The target was the addiction module toxin RelE from Bacteroidales.

Target sequence: MSKFALVNIDAVQGIQMFEKLVVDGVAPFDTFEDELEGKDRRSLEKIYFYMNEVANIRTLPNTKFKDITPRKENVKEYEFKEGNLRVYAIKKFGGKIIILGGYKNRQKQDLRKFRSLKEQYLNQEIEKTNKDEKSRTPKK

Starting nanobody binder, numbered sequentially along the chain: EVQLVESGGGLVQAGESLRLSCAASGSIASANQLGWYRQPPGKQREGVAAIFILNLIEYAESVKGRFAISKANAKNTVYLQMNSLRPEDTAVYYCKVWRDRRNYWGQGTQVTVSS

Backbone model:
């Protein structure tokens, strides 16, 4: 069973918290970023700018930042877009969690992976909460 | 380094009100977020209300219209006014300060709402 954690995204400076999902000590978003070259790396720089806009509660057009939440889903889902790149996030109180980076031409596969990680993370948070009731910190 | 101490919790009847206070050991005026979270029995900690540095406010949908967050910068204190309380509001309530990319949490105060 995978262990999930959240880490701040240093490049995003704003009043909303932007974090990235860490899976077994490695963030899928970092792996995605590390593989990019040329124009795709420049596109990611623009996506970081869009994240900063959202982190400061500024609006963006749907061509750059879009709510992709399915009907009846309680946890909002978002997509950042630039060129060939797609970056997927979920809403968290006070901010957003970046889960996965992907590509325009792999959207079906990337969305399936994104939603799988979202569900696994959310389920782990329920399990973690139950354990914390028995050995509470910072409650002490 | 910021230390936070919550107070004002207790046992109340459904429909009643409580006011929670969170005293901070340092200035809260420059905090990016000041907020209240709660942990209901057997559930994960969830956000309740937050004030952002530009005085924008976020509420959880379940508390909108019933709860009000406020602050007093001069007293380094954050408040949560909880009106029309329901049994499902029963939880340990935590104060949080988000500053300099770090979370600071209080110890928590128990709120129990009986029907």
């Amino acid at each position: 069973m995978s262990k999930f954690a959240l880490v701040n995204i240093d490049a995003v400076q704003g009043i909303q918290m932007f974090e990235k999902l860490v899976v077994d000590g490695v963030a899928p978003f970092d792996t995605f970023e590390d593989e990019l070259e040329g124009k795709d790396r420049r596109s990611l720089e623009k996506i970081y700018f869009y994240m900063n806009e959202v982190a400061n509660i500024r609006t963006l057009p749907n061509t750059k930042f879009k709510d992709i939440t399915p009907r009846k889903e309680n946890v909002k889902e978002y997509e950042f877009k630039e060129g060939n790149l797609r970056v997927y996030a979920i809403k968290k109180f006070g901010g957003k969690i970046i889960i996965l980076g992907g590509y325009k031409n792999r959207q079906k596969q990337d969305l399936r992976k994104f939603r799988s990680l979202k569900e696994q993370y959310l389920n782990q948070e329920i399990e973690k909460t139950n354990k914390d009731e028995k050995s509470r910190t910072p409650k002490k | 380094e910021v230390q936070l101490v919550e107070s004002g919790g207790g046992l109340v009847q459904a429909g009643e009100s409580l006011r929670l206070s969170c005293a901070a050991s340092g200035s809260i005026a420059s905090a990016n977020q000041l907020g209240w979270y709660r942990q209901p029995p057997g559930k994960q900690r969830e956000g309740v209300a937050a004030i952002f540095i530009l005085n924008l406010i976020e509420y959880a949908e379940s508390v909108k219209g019933r709860f009000a967050i406020s602050k007093a910068n001069a007293k380094n204190t954050v408040y949560l006014q909880m009106n029309s309380l329901r049994p499902e509001d029963t939880a340990v309530y935590y104060c949080k300060v988000w500053r300099d990319r770090r979370n600071y949490w209080g110890q928590g105060t128990q709120v129990t709402v009986s029907s």

All structures and binding outcomes described here were predicted by computation rather than measured.

## Step 1: Q33W/W98F/R101G

Three binder residues were replaced. Gln33 in CDR1 had hydrogen-bonded to the target backbone at Ile15 and Gly94. In CDR3, Trp98 had rested on target Met17, while Arg101 had formed a salt bridge with target Asp10 and hydrogen bonds with Asn8 and Gln13. Together, the mutations made predicted binding far worse. No reliable pose emerged, and the loss could not be assigned to any one mutation. The starting design remained the template, the best design so far.

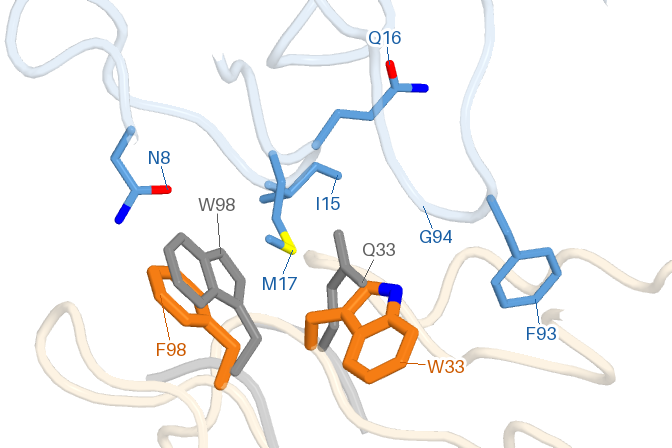
W98F and Q33W overlaid on the earlier pose, with old side chains gray, new ones orange, and target residues, including Ile15, Met17 and Gly94, blue. These views use one predicted model apiece and draw its polar contacts as dashes; the text goes by what most predictions agree on, which may be fewer bonds.

## Step 2: F52M

The binder's Phe52, in CDR2, lay against target Ile15 and Gly94. In the model, the methionine mutant looked equivalent and was not kept. Met52 retained only the Ile15 contact, suggesting that a flexible hydrophobic chain could stand in for the ring.

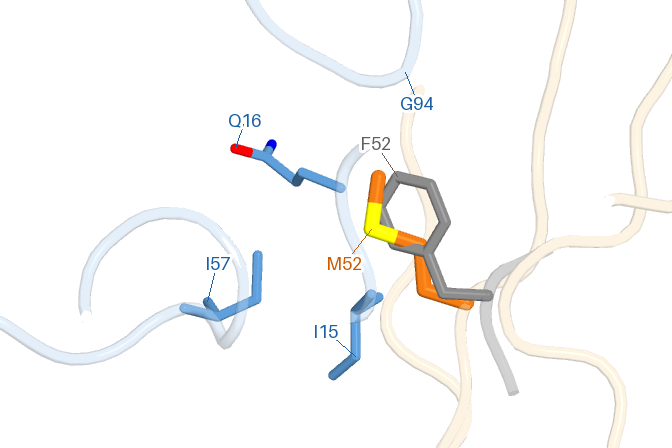
F52M beside target Ile15, Ile57 and Gly94.

## Step 3: W98Y

Binder Trp98, which covered target Met17, was changed to tyrosine. This variant was expected to bind more tightly, and it became the template. Tyr98 also packed against Met17. The smaller aromatic ring may have fitted the methionine better, although the contacts alone did not explain the gain.

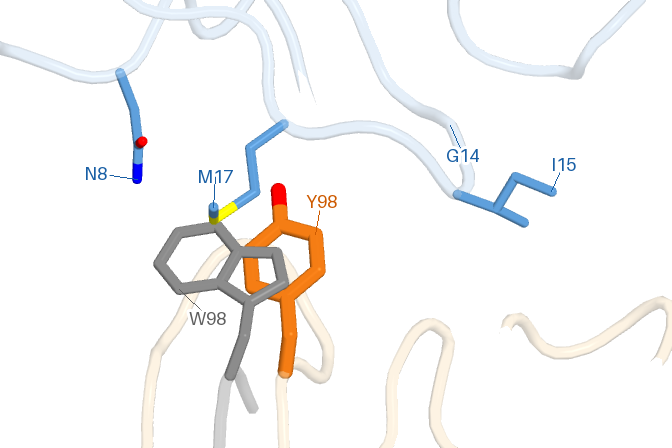
W98Y beside target Asn8, Ile15 and Met17.

## Step 4: Y98L

Leucine then replaced the binder's new Tyr98, removing the ring that met target Met17. The mutation made modelled binding much weaker, and Tyr98 stayed. The complex could not be predicted with confidence, but the result hinted that hydrophobicity without a flat aromatic face was insufficient here.

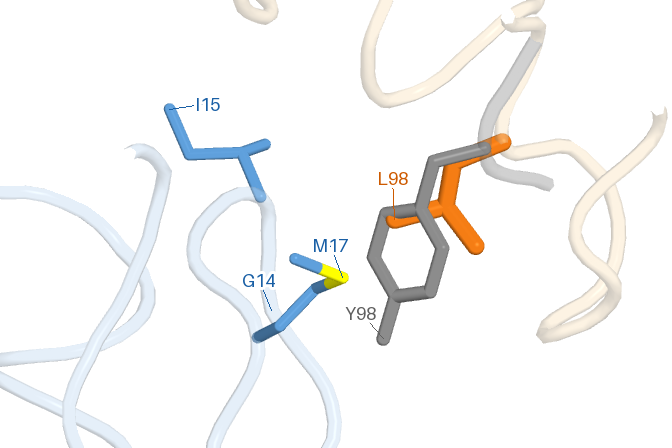
Y98L overlaid on the earlier pose, near target Ile15 and Met17.

## Step 5: N103H

Asn103, in the binder's CDR3, only grazed target Met17. The histidine mutant looked like a large setback in the prediction and was discarded. It yielded no dependable pose. The bulkier ring may have disturbed the loop, but so faint an original contact offered little explanation.

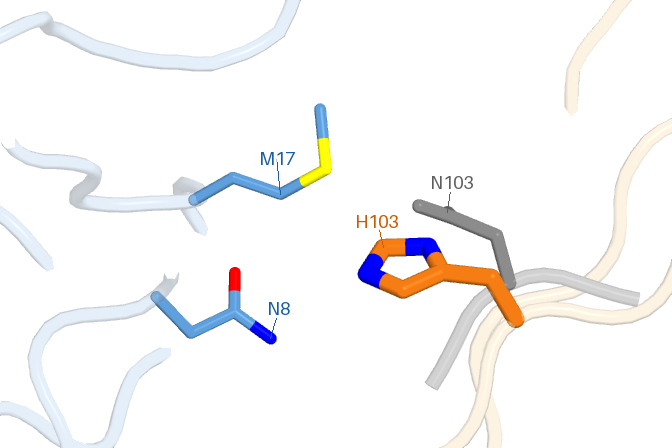
N103H overlaid on the earlier pose, near target Asn8 and Met17.

## Step 6: N32Q/I53Q/L54T

The binder's Asn32 in CDR1 and Ile53 and Leu54 in CDR2 all packed against target Ile15, and Asn32 also hydrogen-bonded to the backbone of target Gly14. The triple variant was expected to bind far more tightly than the template and replaced it. Gln32 and Thr54 still lay against Ile15, whereas Gln53 only brushed it. Trading two bulky hydrophobic residues for polar ones may have eased crowding, or the longer Gln32 may have fitted better, but the contributions were not separated.

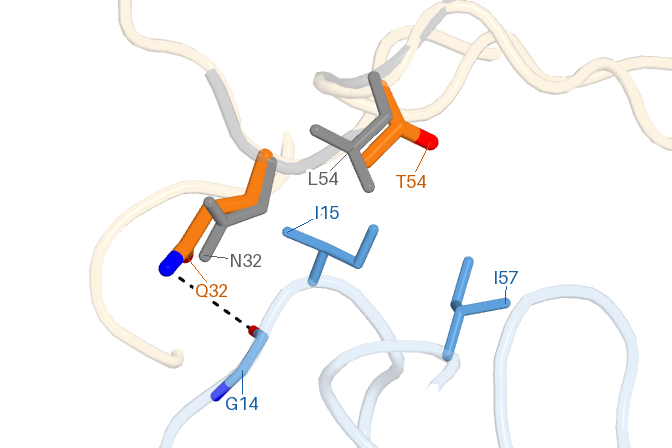
N32Q and L54T near target Gly14, Ile15 and Ile57, with the old binder overlaid on the new pose.

## Step 7: Y59V

Tyr59, in the binder's CDR2, made marginal contact with target Phe93. Substituting valine left predicted binding about the same, and the template stood. Val59 was equally peripheral, so the ring probably contributed little.

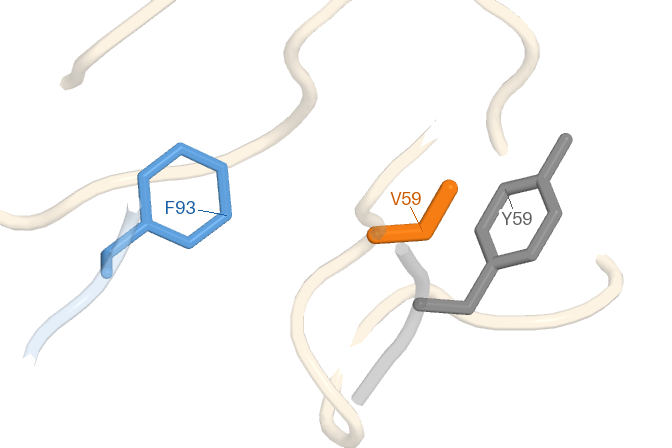
Y59V beside target Phe93.

## Step 8: F52L

In the current template, binder Phe52 contacted target Ile15, Ile57 and Gly94. The leucine mutant appeared neither better nor worse in the model and was not adopted. Leu52 kept only Ile15. Binder Gln32 and Gln53 gained packing against target Gly14 and Ile15, respectively, while binder Thr54, Leu56 and Arg101 lost interactions with target Ile15, Ile57 and Gln13. As with methionine, a sizeable aliphatic chain apparently sufficed.

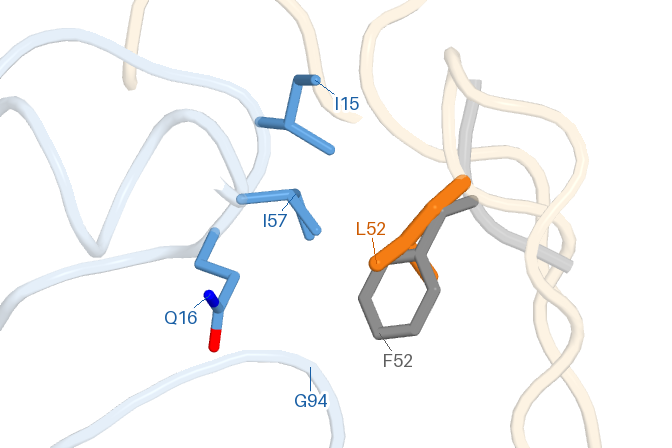
F52L beside target Ile15, Ile57 and Gly94.

## Step 9: Q33E/F52Y/D100S

Binder Gln33 bonded to the target backbone at Ile15 and Gly94, binder Phe52 lay against both residues and Ile57, and Asp100 in CDR3 skimmed target Gln13. The combined variant was expected to bind far more weakly and was rejected. Tyr52 still reached Ile15 and Ile57, but Glu33 and Ser100 held no stable contact. The binder shifted, losing the packing of its Ala50 and Tyr98 against target Phe93 and Met17. Glutamate's inability to donate side-chain hydrogen bonds to backbone carbonyls was a plausible cause, though Q33E was not tested alone.

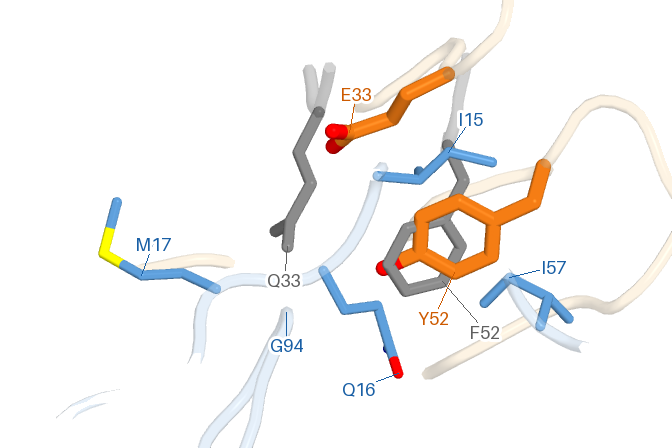
F52Y and Q33E beside target Ile15, Ile57 and Gly94.

## Step 10: Y59F

This mutation removed the hydroxyl from binder Tyr59, at the fringe of target Phe93. It made no appreciable difference to computed binding and was not retained. Phe59 remained barely in contact. Binder Arg101 lost its hydrogen bond to target Gln13, which suggested that this bond was dispensable.

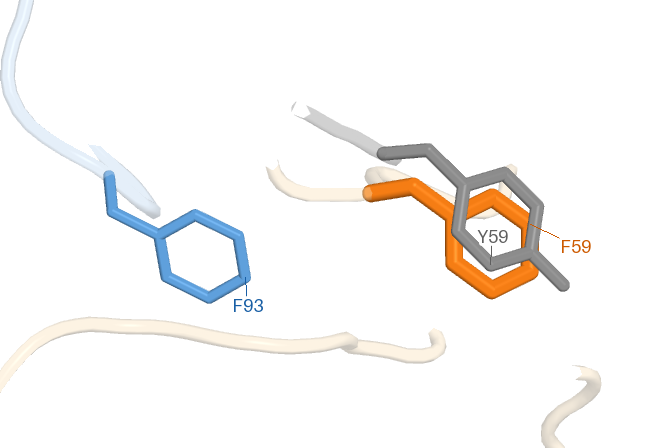
Y59F beside target Phe93.

## Step 11: Y98S

Binder Tyr98, seated on target Met17, was reduced to serine. As modelled, the mutant was a major step backward, so tyrosine was kept. Ser98 scarcely reached Met17, and the bond from binder Arg101 to target Gln13 again disappeared. Together with the leucine result, this pointed to a need for a broad ring over the methionine.

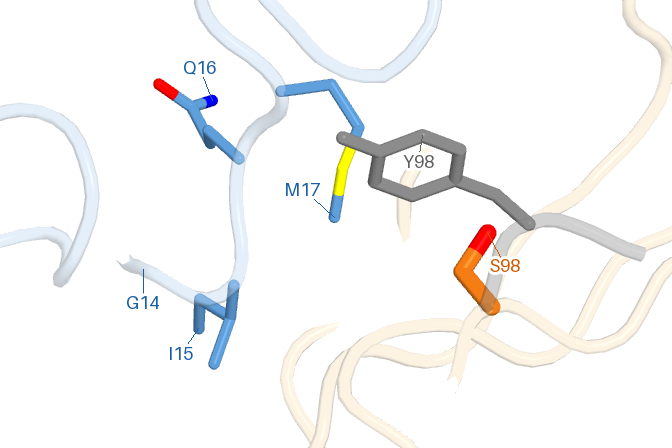
Y98S beside target Ile15, Gln16 and Met17.

## Step 12: Q33K/E58L/Y98F

Glu58, in the binder's CDR2, formed a salt bridge with target Lys91, packed against Phe93 and hydrogen-bonded to the Gly94 backbone. It was mutated along with binder Gln33, which bonded to target Ile15 and Gly94, and binder Tyr98, which covered target Met17. Much weaker binding was expected of this variant, and the template was unchanged. No trustworthy pose was obtained. Losing the salt bridge while adding a positive charge may have been costly, but no single mutation could be blamed.

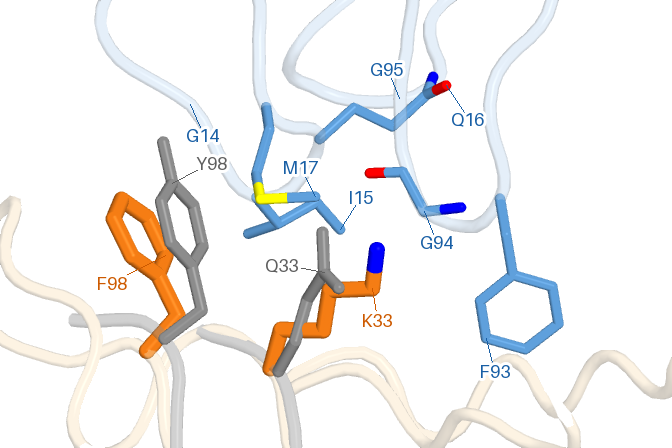
Q33K and Y98F overlaid on the earlier pose, near target Ile15, Met17 and Gly94.

## Step 13: D100N

Binder Asp100, lightly touching target Gln13, was exchanged for its neutral amide. The mutation left predicted affinity essentially unchanged and was not carried forward. Asn100 made no persistent target contact, implying that the charge here mattered little.

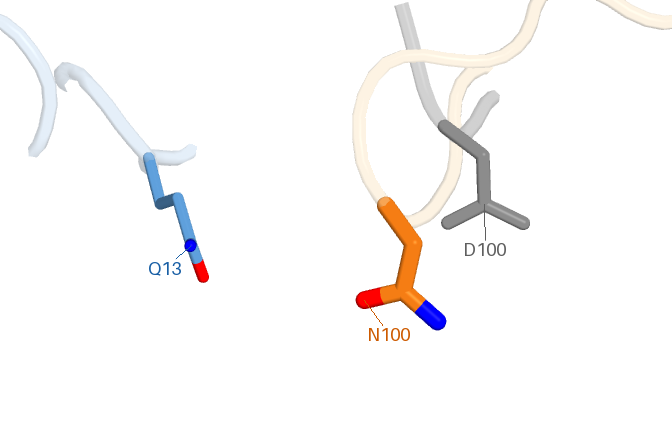
D100N beside target Gln13.

## Step 14: Q32L

Binder Gln32 leaned on target Ile15. Its leucine mutant looked far poorer in the prediction and was set aside. Leu32 only brushed target Gly14 and Ile15, the pose moved, and binder Arg101 lost its bond to target Gln13. A branched, nonpolar side chain probably suited the exposed backbone of this target loop less well than an amide.

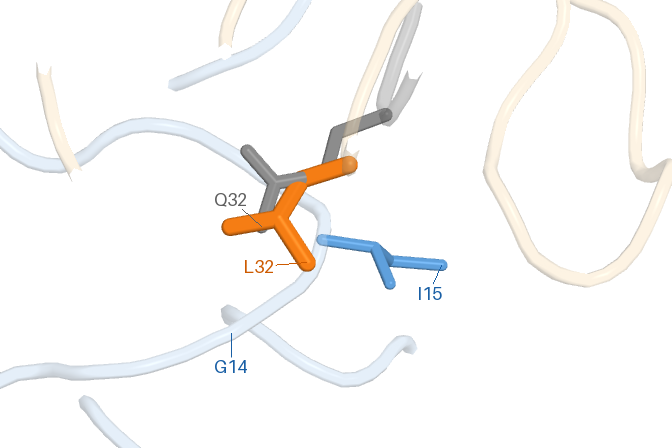
Q32L beside target Gly14 and Ile15.

## Step 15: F52G

Glycine removed the side chain with which binder Phe52 met target Ile15, Ile57 and Gly94. This made computed binding far worse, and Phe52 was retained. Gly52 hardly touched Ile15, and the binder repositioned. Its Gln33 traded packing against target Gly94 for Met17, its Gln32 and Thr54 lost their hold on Ile15, and its Leu56 gained target Ile15 and Asn56. Since methionine and leucine had been tolerated, the position seemed to require hydrophobic bulk.

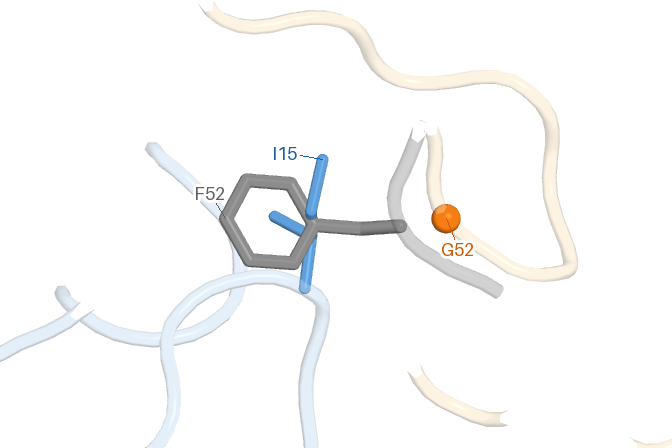
F52G near target Ile15, with the old binder overlaid on the new pose.

## Step 16: Q32N/T54L/N103H

Binder Gln32 and Thr54, both against target Ile15, reverted to their starting identities, while histidine replaced binder Asn103 at the edge of target Met17. The combination sharply weakened predicted binding and was dropped. Asn32 only grazed target Gly14 and Ile15, binder Leu54 and Gln53 packed against Ile15, and His103 settled on Met17. N103H had been damaging alone in an earlier template, so the loss could not be attributed specifically to the reversions.

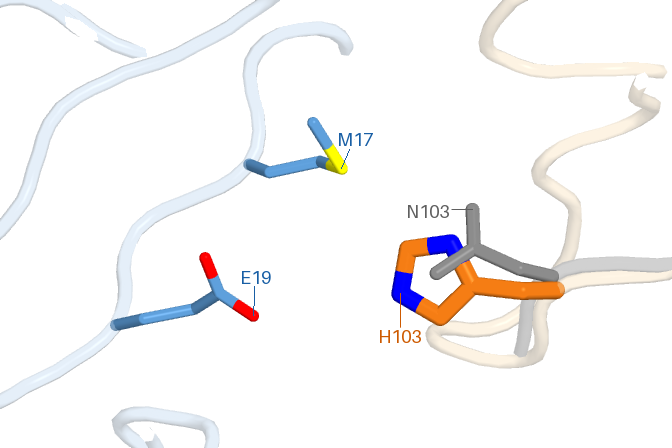
N103H near target Met17 and Glu19, with the old binder overlaid on the new pose.

## Step 17: A50N

Ala50, in the binder's CDR2, sat against target Phe93. In the model, the asparagine mutant looked like an improvement, and it became the template. Asn50 kept that contact, binder Gln53 took over from Thr54 against target Ile15, and binder Arg101 lost its hydrogen bond to target Gln13. The planar amide may have covered the aromatic ring more fully than a methyl group could.

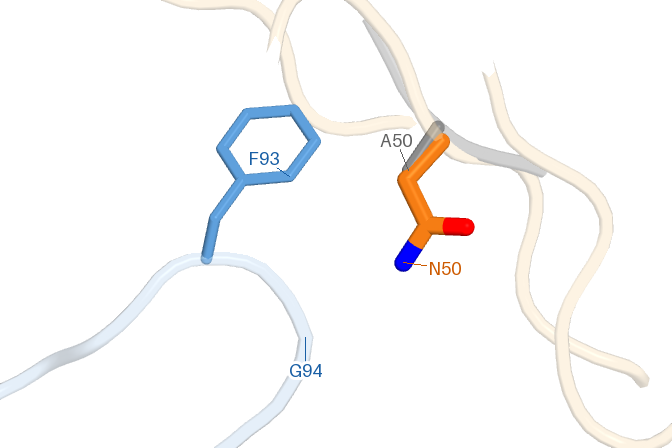
A50N beside target Phe93 and Gly94.

## The resulting design and the preferences of RelE

The best design overall carried N32Q/A50N/I53Q/L54T/W98Y. It had a confidently modelled interface and was predicted to bind far better than the starting nanobody.

Final sequence: EVQLVESGGGLVQAGESLRLSCAASGSIASAQQLGWYRQPPGKQREGVANIFQTNLIEYAESVKGRFAISKANAKNTVYLQMNSLRPEDTAVYYCKVYRDRRNYWGQGTQVTVSS

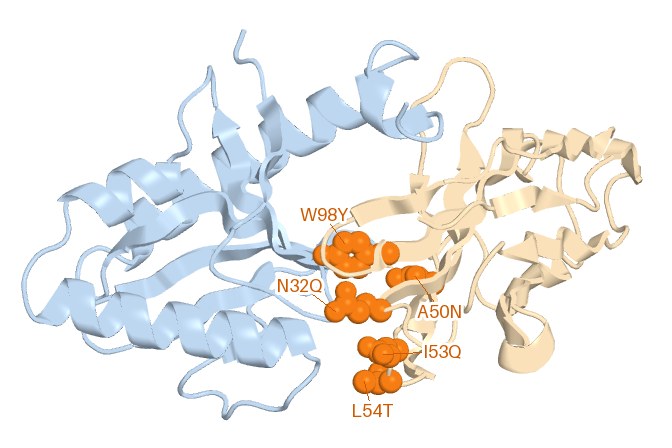
The final complex, with the target pale blue, the binder pale orange and side chains that differ from the start as orange spheres.

The predictions favored a binder that surrounded the target's Ile15, Met17 and Phe93 while hydrogen-bonding to the nearby backbone. On the binder, this meant glutamine at position 32, beside target Gly14 and Ile15, a large hydrophobic residue at 52, tyrosine at 98 over target Met17, and asparagine at 50, which shared target Phe93 with framework Tyr37. The binder's polar Gln53 and Thr54 were favored as part of a set with Gln32. Its Gln33 supplied hydrogen bonds to the target backbone, and its Glu58 and Arg101 formed salt bridges with target Lys91 and Asp10. These three appeared worth preserving, although they were only ever mutated in combinations.

Binder positions 59 and 100 tolerated the single substitutions tried. The changes to avoid, according to the predictions, were leucine at 32, glycine at 52, leucine or serine in place of the ring at 98, and histidine at 103.